Student: The target is a phage protein with this sequence: MKTPHRIKLYIDKGTPKYNPTTGEYEQVEGMYKVVPCFVNAISQSKVFEEYGDRTQKVIVCRFNQEQVSFVQAEYQGALYEPVEAIDAPIKGSVRLRKVVE

The starting binder is a nanobody, numbered sequentially along its chain: QVQLVESGGGVVQPGRSLRLSCAASGFTISSYTTGWYRQAPGKQRELVAYITSRSGITRYADSVKGRFTISRDNSKNTMYLQMNSLKPEDTAVYYCAREEYGSGFKFYWGQGTQVTVSS

This is the structural model for those sequences.
């Protein structure tokens, strides 16, 4: 399968770090991998049919190699989360819902 | 304005259970990733568990897997941490937090609730 796309898979979220200069805890980017994939969008009519919410954006991300579990992904500047919990290893594809905000 | 208020902490014997609550106001709790963090004296704050926004995917620190369960009650706009089989090393101040959406922003923190596990 051709995999012309790249997706950042966050394996876990970073633990906030204390910044003594500002006196605040700051978000730290979590552990991630950038992997080759093939991405297709699911049509809005099918999203509404399956999830009951026409405002959701759902993509299917397909891999040539098995992938470890991840909690979020970044694709083309937008954050996504798995539609349902992932038990590793991922064999084939995963559906991802865009994080609204 | 965004507020998070923890409750349910206390002093318990090893092997017992506690349930922490995090009441949220100023935002819908299921619209953001939220979680529990803890800080023991002289140590850095560490992640305990989180639950992702709309999908509700949960993750746990290895030290609490199988003993702690994070959940939400959206009708009460409240997140919970069920802590079973408590150990002395679970002694800490527990904070709930909302992740600031996107990178480069800080977390919104509650004031914390003390959990002490002693024999």
């Amino acid at each position: 399968m051709k995999t012309p796309h790249r997706i950042k898979l966050y394996i876990d979220k970073g633990t906030p770090k204390y910044n003594p200069t500002t006196g605040e805890y700051e978000q730290v980017e979590g552990m991630y991998k950038v992997v080759p994939c093939f991405v297709n969008a699911i049509s809005q009519s099918k999203v509404f049919e399956e999830y009951g919410d026409r405002t959701q954006k759902v993509i299917v991300c397909r891999f040539n190699q098995e992938q470890v579990s991840f909690v979020q992904a970044e694709y083309q500047g937008a954050l996504y989360e798995p539609v349902e919990a992932i038990d590793a290893p991922i064999k084939g594809s995963v559906r991802l819902r865009k994080v609204v905000e | 304005q965004v507020q998070l208020v923890e409750s349910g902490g206390g002093v318990v014997q090893p092997g017992r259970s506690l349930r922490l609550s995090c009441a949220a106001s100023g935002f819908t709790i299921s619209s953001y990733t939220t979680g529990w963090y803890r800080q023991a004296p002289g140590k850095q704050r560490e992640l305990v568990a989180y639950i992702t926004s709309r999908s509700g995917i949960t993750r746990y620190a290895d030290s609490v897997k199988g003993r702690f369960t994070i959940s939400r009650d959206n009708s009460k706009n409240t997140m919970y941490l069920q802590m079973n089989s408590l150990k002395p090393e679970d002694t800490a101040v527990y904070y709930c937090a909302r992740e600031e959406y996107g990178s480069g922003f800080k977390f919104y923190w509650g004031q914390g609730t003390q959990v002490t596990v002693s024999s």

Tutor: All structures and binding outcomes here are computed predictions, not measurements.

Student: The first step is Tyr50Ile/Ser53Lys in the binder's CDR2, with no reliable pose to show what the old residues touch. Can you tell me whether it improves predicted affinity?

Tutor: No, predicted affinity drops, and the start remains the baseline. The variant has no reliable pose either, so I cannot say which replacement hurts, or why.

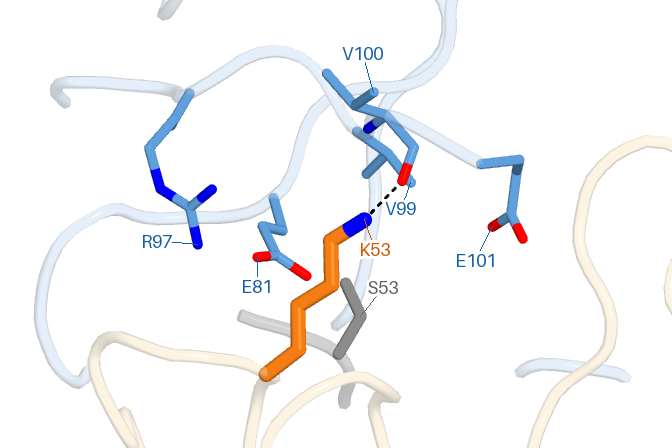
Close-up of Ser53Lys, with the old side chain gray, the new one orange and target residues, including Glu81 and Arg97, blue. In every panel, a dashed line is a polar contact in that particular model; a bond that most other predictions lack is treated as absent in the text.

Student: The contacts of binder Tyr32 in CDR1 are also unknown. Does Tyr32Phe weaken predicted binding?

Tutor: No, predicted binding looks unaffected, so Tyr32 stays. The pose is still uncertain, but the hydroxyl seems to matter little in this background.

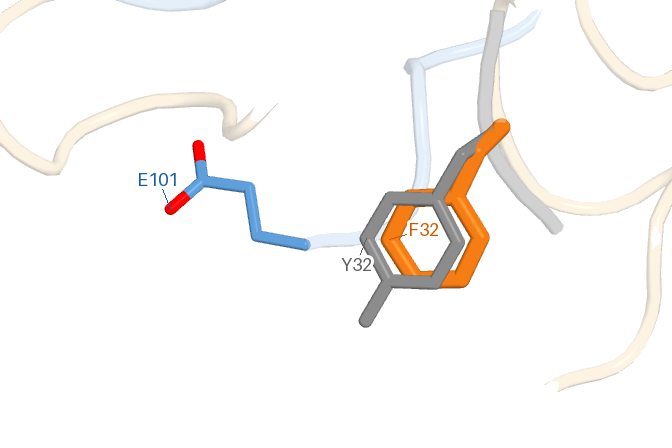
Tyr32Phe is shown with target Glu101.

Student: Is Tyr50Lys an upgrade, with the tyrosine's partners still undefined?

Tutor: No, a predicted downgrade, and Tyr50 stays. Perhaps the site prefers an aromatic ring to a flexible, charged chain, though there is no dependable pose to support that.

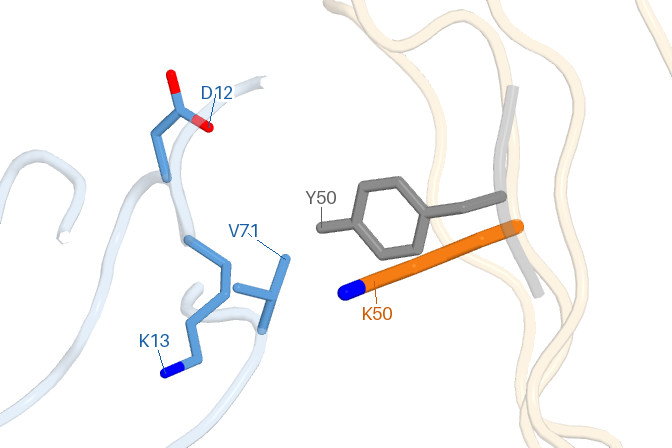
Tyr50Lys is shown with target Asp12, Lys13 and Val71.

Student: Binder Thr33 in CDR1 has no assignable contacts either. True or false: compared with the baseline, Thr33Trp changes predicted binding very little.

Tutor: True, and Thr33 is kept. Without a trustworthy pose, I cannot tell where the much larger indole ring goes.

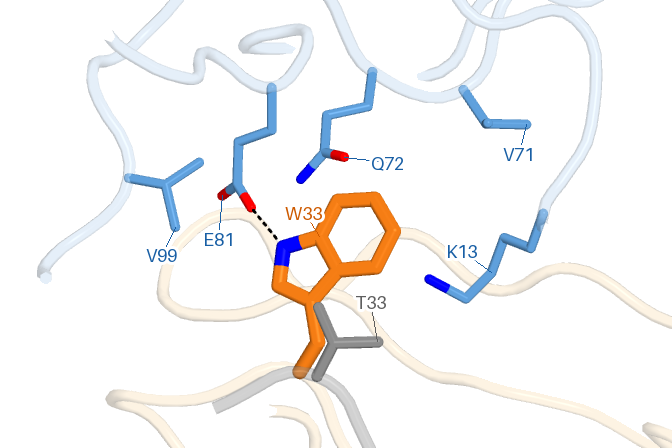
Thr33Trp is shown with target Lys13, Val71, Gln72 and Glu81.

Student: Does Arg54Lys, at a CDR2 position with unknown partners, improve predicted affinity?

Tutor: No, predicted affinity is steady, and Arg54 stays. The placement remains unresolved, but keeping the positive charge may make this a mild change.

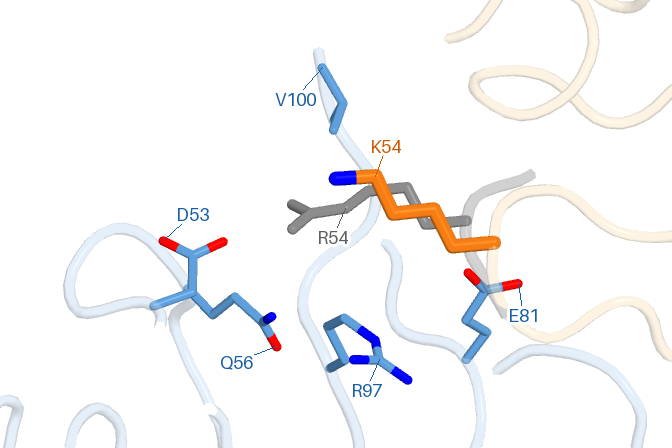
Arg54Lys is shown with target Asp53, Gln56, Glu81 and Arg97.

Student: In CDR3, binder Phe107 cannot be placed reliably against the target. Does Phe107Tyr weaken predicted binding?

Tutor: No, it is predicted to strengthen it, and this becomes the baseline. A credible pose now appears, with Tyr107 resting against target Pro16, Glu26 and Gln27. Tyrosine keeps a ring that can lie against proline and adds a hydroxyl that may suit the polar neighbours, although no hydrogen bond from it is evident.

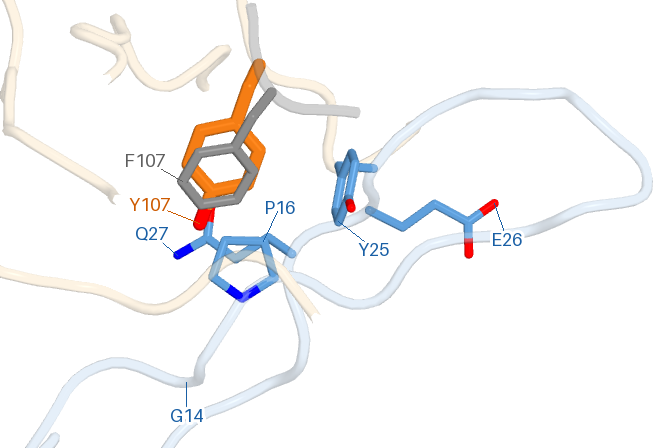
Phe107Tyr is shown with target Pro16, Tyr25, Glu26 and Gln27.

Student: Binder Ser31 in CDR1 grazes target Val100, while Ser53 in CDR2 hydrogen-bonds to target Glu81 through both backbone and side chain. Is Ser31Asn/Ser53Gly an upgrade?

Tutor: Yes, a predicted upgrade, and both replacements carry forward. Asn31 has no consistent partner and Gly53 only brushes Glu81, so the local contacts do not explain it. Elsewhere, binder Tyr50 gains a hydrogen bond to the backbone of target Lys13, and binder Ile57 meets target Val71, though binder Arg54 nears the similarly charged target Arg97. Glycine may let CDR2 settle differently, but neither replacement can take the credit alone.

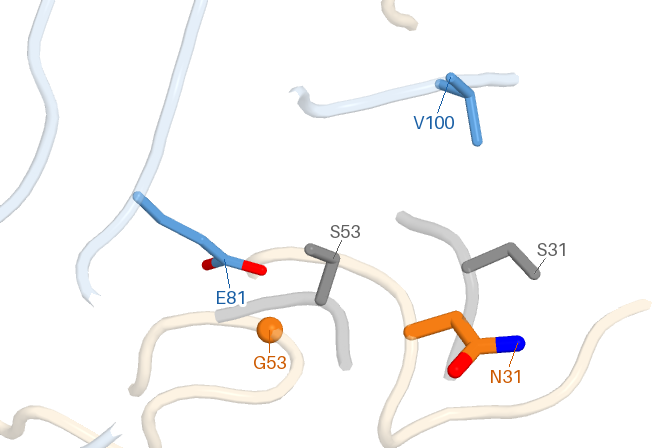
Ser31Asn/Ser53Gly is shown with target Glu81 and Val100.

Student: So binder Gly53 has only a glancing contact with target Glu81. True or false: Gly53Ala changes predicted binding very little.

Tutor: False; predicted binding deteriorates, and Gly53 stays. The alanine backbone hydrogen-bonds to Glu81, and binder Ser55 bonds to target Arg97. However, binder Thr33 leaves target Lys13, and binder Tyr50 loses its hydrogen bonds to target Asp12 and Lys13. Even a methyl group seems enough to shift the loop at its neighbours' expense.

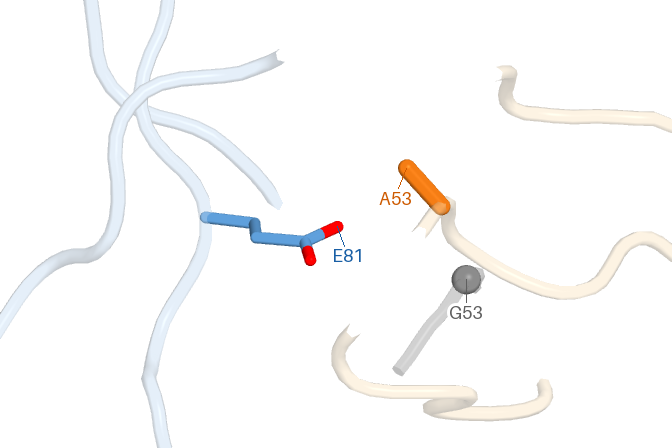
Gly53Ala is shown with target Glu81.

Student: Binder Thr52 in CDR2 lightly contacts target Val71 and Glu81. Can you tell me whether Thr52Lys improves predicted affinity?

Tutor: No, predicted affinity drops sharply, so Thr52 stays. Lysine might look like a partner for Glu81, but the complex no longer has a reliable pose. Possibly there is too little room for a long, charged side chain.

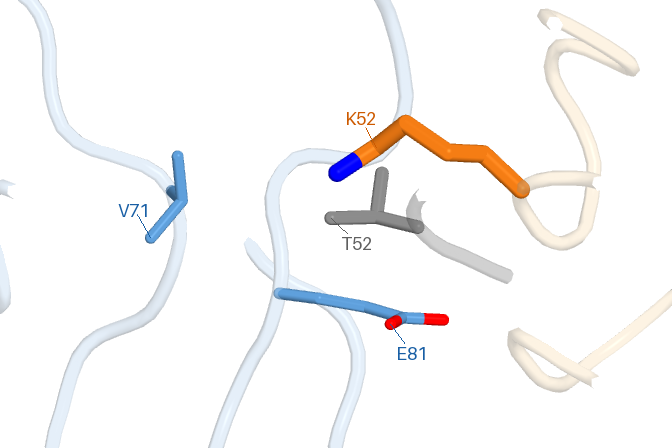
Thr52Lys is shown with target Val71 and Glu81.

Student: In this baseline, binder Thr33 lies against target Lys13. Does Thr33Asn weaken predicted binding?

Tutor: Yes, greatly, and Thr33 stays. Asn33 only skims target Lys13, Gln72 and Glu81. In CDR3, Gly102 loses its backbone hydrogen bond to target Glu101, and binder Lys106 its salt bridge to target Glu24. Asparagine may lack the nonpolar surface to lie along the lysine's carbon chain. Tryptophan has such surface, which could fit its neutral result, though that came without a dependable pose.

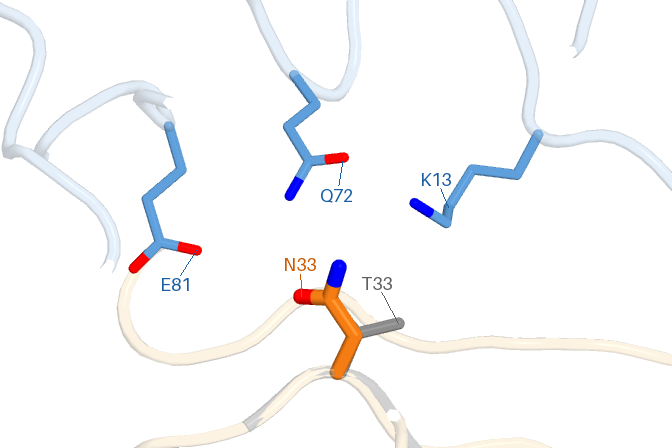
Thr33Asn is shown with target Lys13, Gln72 and Glu81.

Student: Binder Phe105 in CDR3 leans on target Gln27, and their backbones share a hydrogen bond. Is Phe105His an upgrade?

Tutor: Yes, an upgrade in the predictions, and the new baseline. His105 keeps the backbone bond, though not the packing in this model. Binder framework residue Leu47 now contacts target Lys13 and Thr15, with a backbone hydrogen bond to the latter. The smaller, more polar ring may let the framework sit closer.

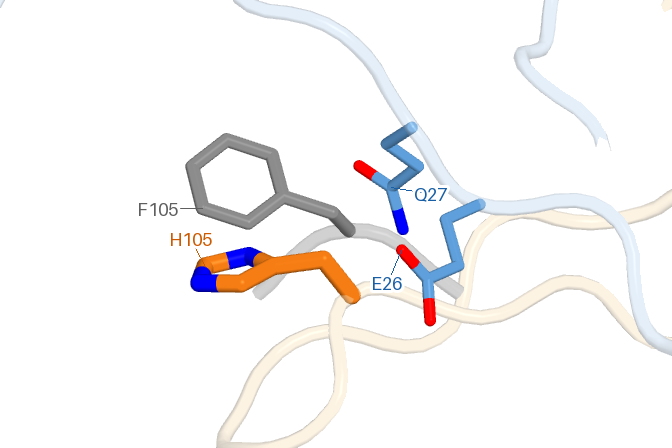
Phe105His is shown with target Glu26 and Gln27.

Student: Binder Arg54 now bonds through its backbone to target Glu81 and lies against target Arg97, two positive charges close together. True or false: on this baseline, Arg54Lys changes predicted binding very little.

Tutor: True, so Arg54 remains. Lysine keeps both the backbone bond and the packing. The charges are no longer so close, but lysine is still positive, which may limit any relief.

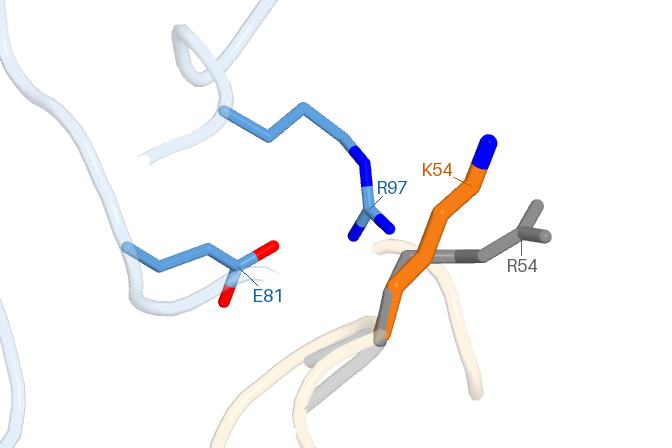
Arg54Lys is shown with target Glu81 and Arg97.

Student: Binder Tyr50 hydrogen-bonds to target Asp12 and the Lys13 backbone, and packs against target Lys13 and Val71. Binder Thr52 also meets Val71. Does Tyr50Phe/Thr52Val improve predicted affinity?

Tutor: Yes, predicted affinity improves, and both join the baseline. Phe50 gives up the hydrogen bonds but keeps the packing, while Val52 contacts target Val71 and Glu81. Binder Asn31 gains a backbone bond to target Arg97, and binder Ser55 settles against target Pro82 and Glu84, though binder Ile57 leaves Val71. Each replacement removes a hydroxyl while roughly preserving shape. Burying a hydroxyl means stripping away its water, so the pair may be cheaper to bury around Val71, but their contributions cannot be separated.

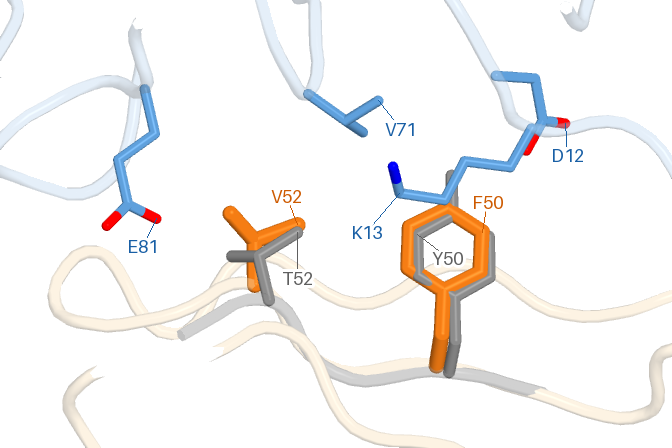
Tyr50Phe/Thr52Val is shown with target Asp12, Lys13, Val71 and Glu81.

Student: With binder Ser55 in CDR2 tucked against target Pro82 and Glu84, does Ser55Tyr weaken predicted binding?

Tutor: Yes, it does, and Ser55 stays. Tyr55 contacts target Val83 and Glu84 and hydrogen-bonds to the Val83 backbone, while binder Val52 and Ile57 gain packing. But the backbone bonds from binder Asn31 to target Arg97 and binder Gly53 to target Glu81 disappear, as does the salt bridge from binder Arg98 to target Glu101. Fitting the ring in probably displaces the loops.

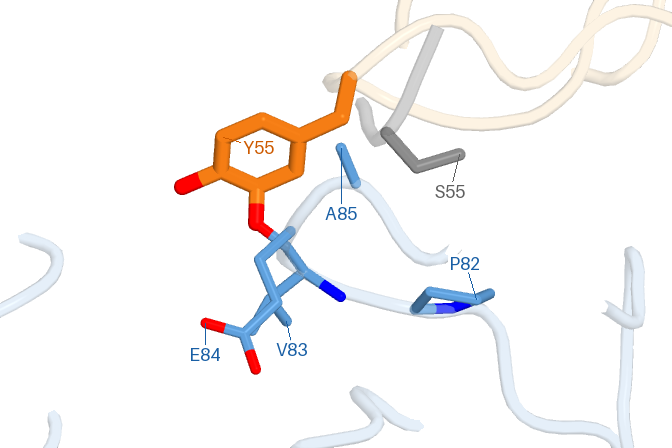
Ser55Tyr is shown with target Pro82, Val83, Glu84 and Ala85.

Student: From that same serine beside target Pro82 and Glu84, is Ser55Leu an upgrade?

Tutor: No, a large predicted downgrade, so serine remains. Leu55 touches target Pro82, Val83 and Glu84, and binder Val52 and Ile57 again gain packing. Yet binder Asn31 and Leu47 lose their backbone bonds to the target, and binder Thr33 comes off target Lys13. Bulk again seems disruptive. Leucine may fare worse than the larger tyrosine because its side chain offers no hydrogen bond in return.

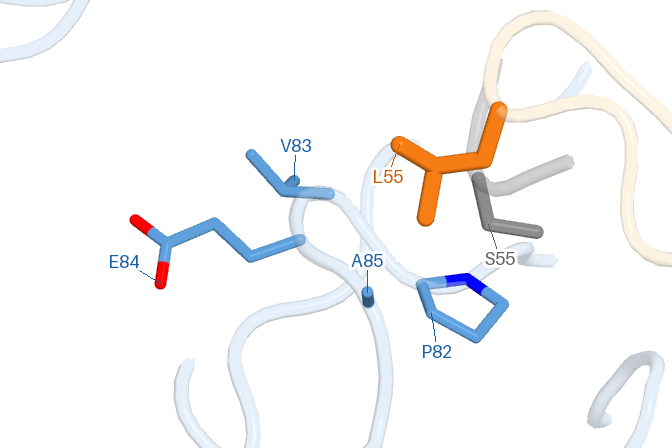
Ser55Leu is shown with target Pro82, Val83, Glu84 and Ala85.

Student: Binder Ile57 in CDR2 sits against target Pro82 and Ile86. True or false: Ile57Lys changes predicted binding very little.

Tutor: False; predicted binding deteriorates severely, and Ile57 stays. Lys57 scarcely reaches target Ser69 and Ile86. Binder Leu47 loses its packing against target Lys13 and Thr15, and binder Arg59 against target Asp12. The likely problem is a charge where a branched hydrocarbon suits a nonpolar patch.

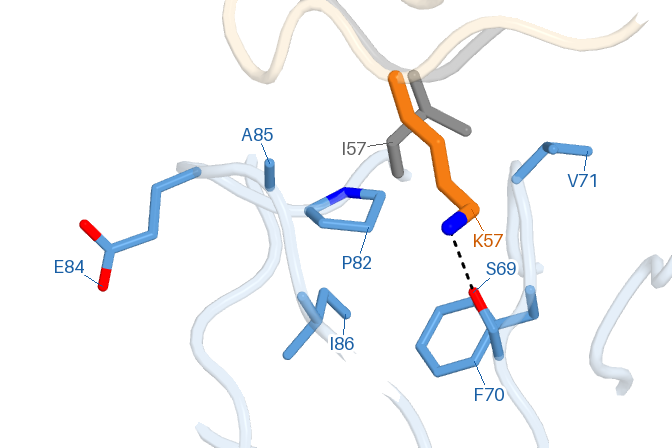
Ile57Lys is shown with target Ser69, Val71, Pro82 and Ile86.

Student: The backbone of binder Gly53 bonds to target Glu81, and binder Ser55 contacts target Pro82 and Glu84. Can you tell me whether Gly53Ala/Ser55Gly improves predicted affinity?

Tutor: No, predicted affinity drops, and neither is kept. Ala53 just grazes target Glu81 and Arg97, while Gly55 makes backbone-to-backbone bonds with target Pro82 and Ala85. Binder Thr33 gains a bond to Glu81 and binder Gln44 meets target Tyr25, but binder Leu47 leaves target Lys13. These contacts do not clearly explain the drop. Alanine is a suspect, since it also hurts alone in an earlier baseline, but the effect of Gly55 is unknown.

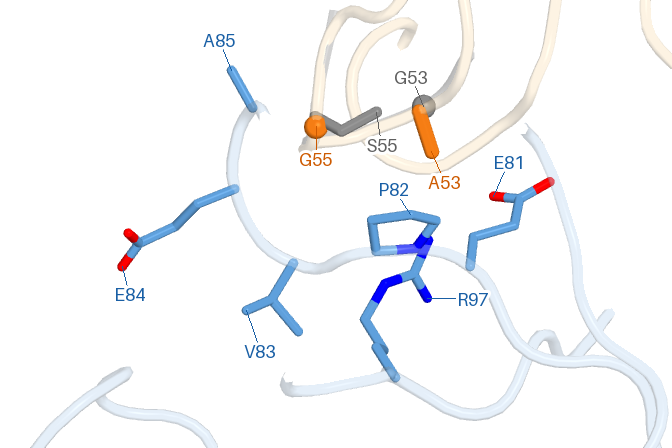
Gly53Ala/Ser55Gly is shown with target Glu81, Pro82, Ala85 and Arg97.

Student: Binder Tyr101 in CDR3 rests on target Val99, and its backbone hydrogen-bonds to target Glu101. Does Tyr101Trp weaken predicted binding?

Tutor: Yes, by a wide margin, so Tyr101 stays. Trp101 occupies a different patch, formed by target Tyr10, Lys13, Val71, Gln72 and Leu79. Binder Arg54 and Gly104 gain backbone bonds, but binder Asn31 loses its bond to target Arg97, and binder Leu47 its hold on target Thr15. The larger ring appears to find its new partners by rearranging the interface unfavorably.

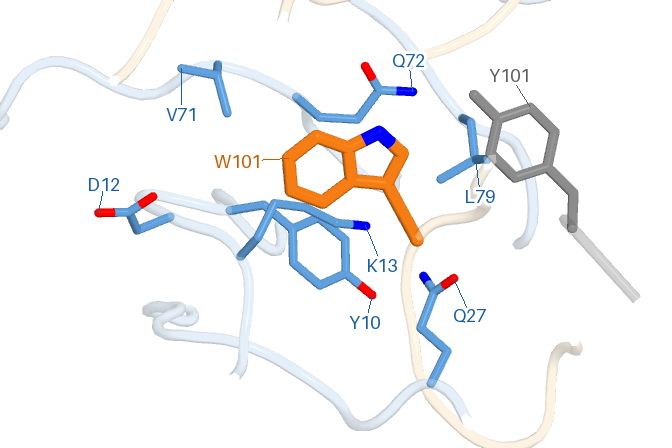
Tyr101Trp is shown with target Tyr10, Lys13, Val71, Gln72 and Leu79, with the old binder laid onto the new pose.

Student: Which design comes out best overall?

Tutor: The one carrying Ser31Asn/Tyr50Phe/Thr52Val/Ser53Gly/Phe105His/Phe107Tyr. It is predicted to bind far better than the start, and its interface is modelled with confidence.

Its sequence is: QVQLVESGGGVVQPGRSLRLSCAASGFTISNYTTGWYRQAPGKQRELVAFIVGRSGITRYADSVKGRFTISRDNSKNTMYLQMNSLKPEDTAVYYCAREEYGSGHKYYWGQGTQVTVSS

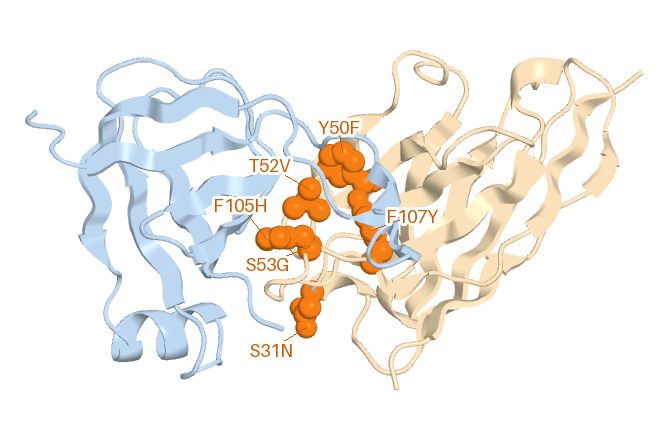
The whole final complex is shown with the target pale blue, the binder pale orange and the side chains that differ from the start as orange spheres.

Student: What does this target want from a binder?

Tutor: The predictions favor a nonpolar CDR2 face: an aromatic ring at 50 against target Lys13 and Val71, compact valine at 52 against target Val71 and Glu81, and isoleucine at 57 against target Pro82 and Ile86. They favor small residues in the binder's intervening turn, Gly53 and Ser55, and threonine at 33 alongside target Lys13. Binder position 54 accepts arginine or lysine.

In CDR3, they favor rings with some polarity: Tyr101 on target Val99, His105 at target Gln27, and Tyr107 across target Pro16 and Tyr25 through Gln27. Binder Arg98, Glu99 and Lys106 form modelled salt bridges with target Glu101, Lys13 and Glu24, respectively. The framework also takes part, with Leu47 on target Thr15, and binder Gln39, Arg45 and Trp109 around target Tyr25, though no step varies these charged or framework positions.

In the binder, the predictions disfavor lysine at 50, 52 or 57, asparagine at 33, alanine at 53, bulk at 55 and tryptophan at 101. They favor side chains that preserve the fit of the whole interface over those that gain local contacts at the expense of others.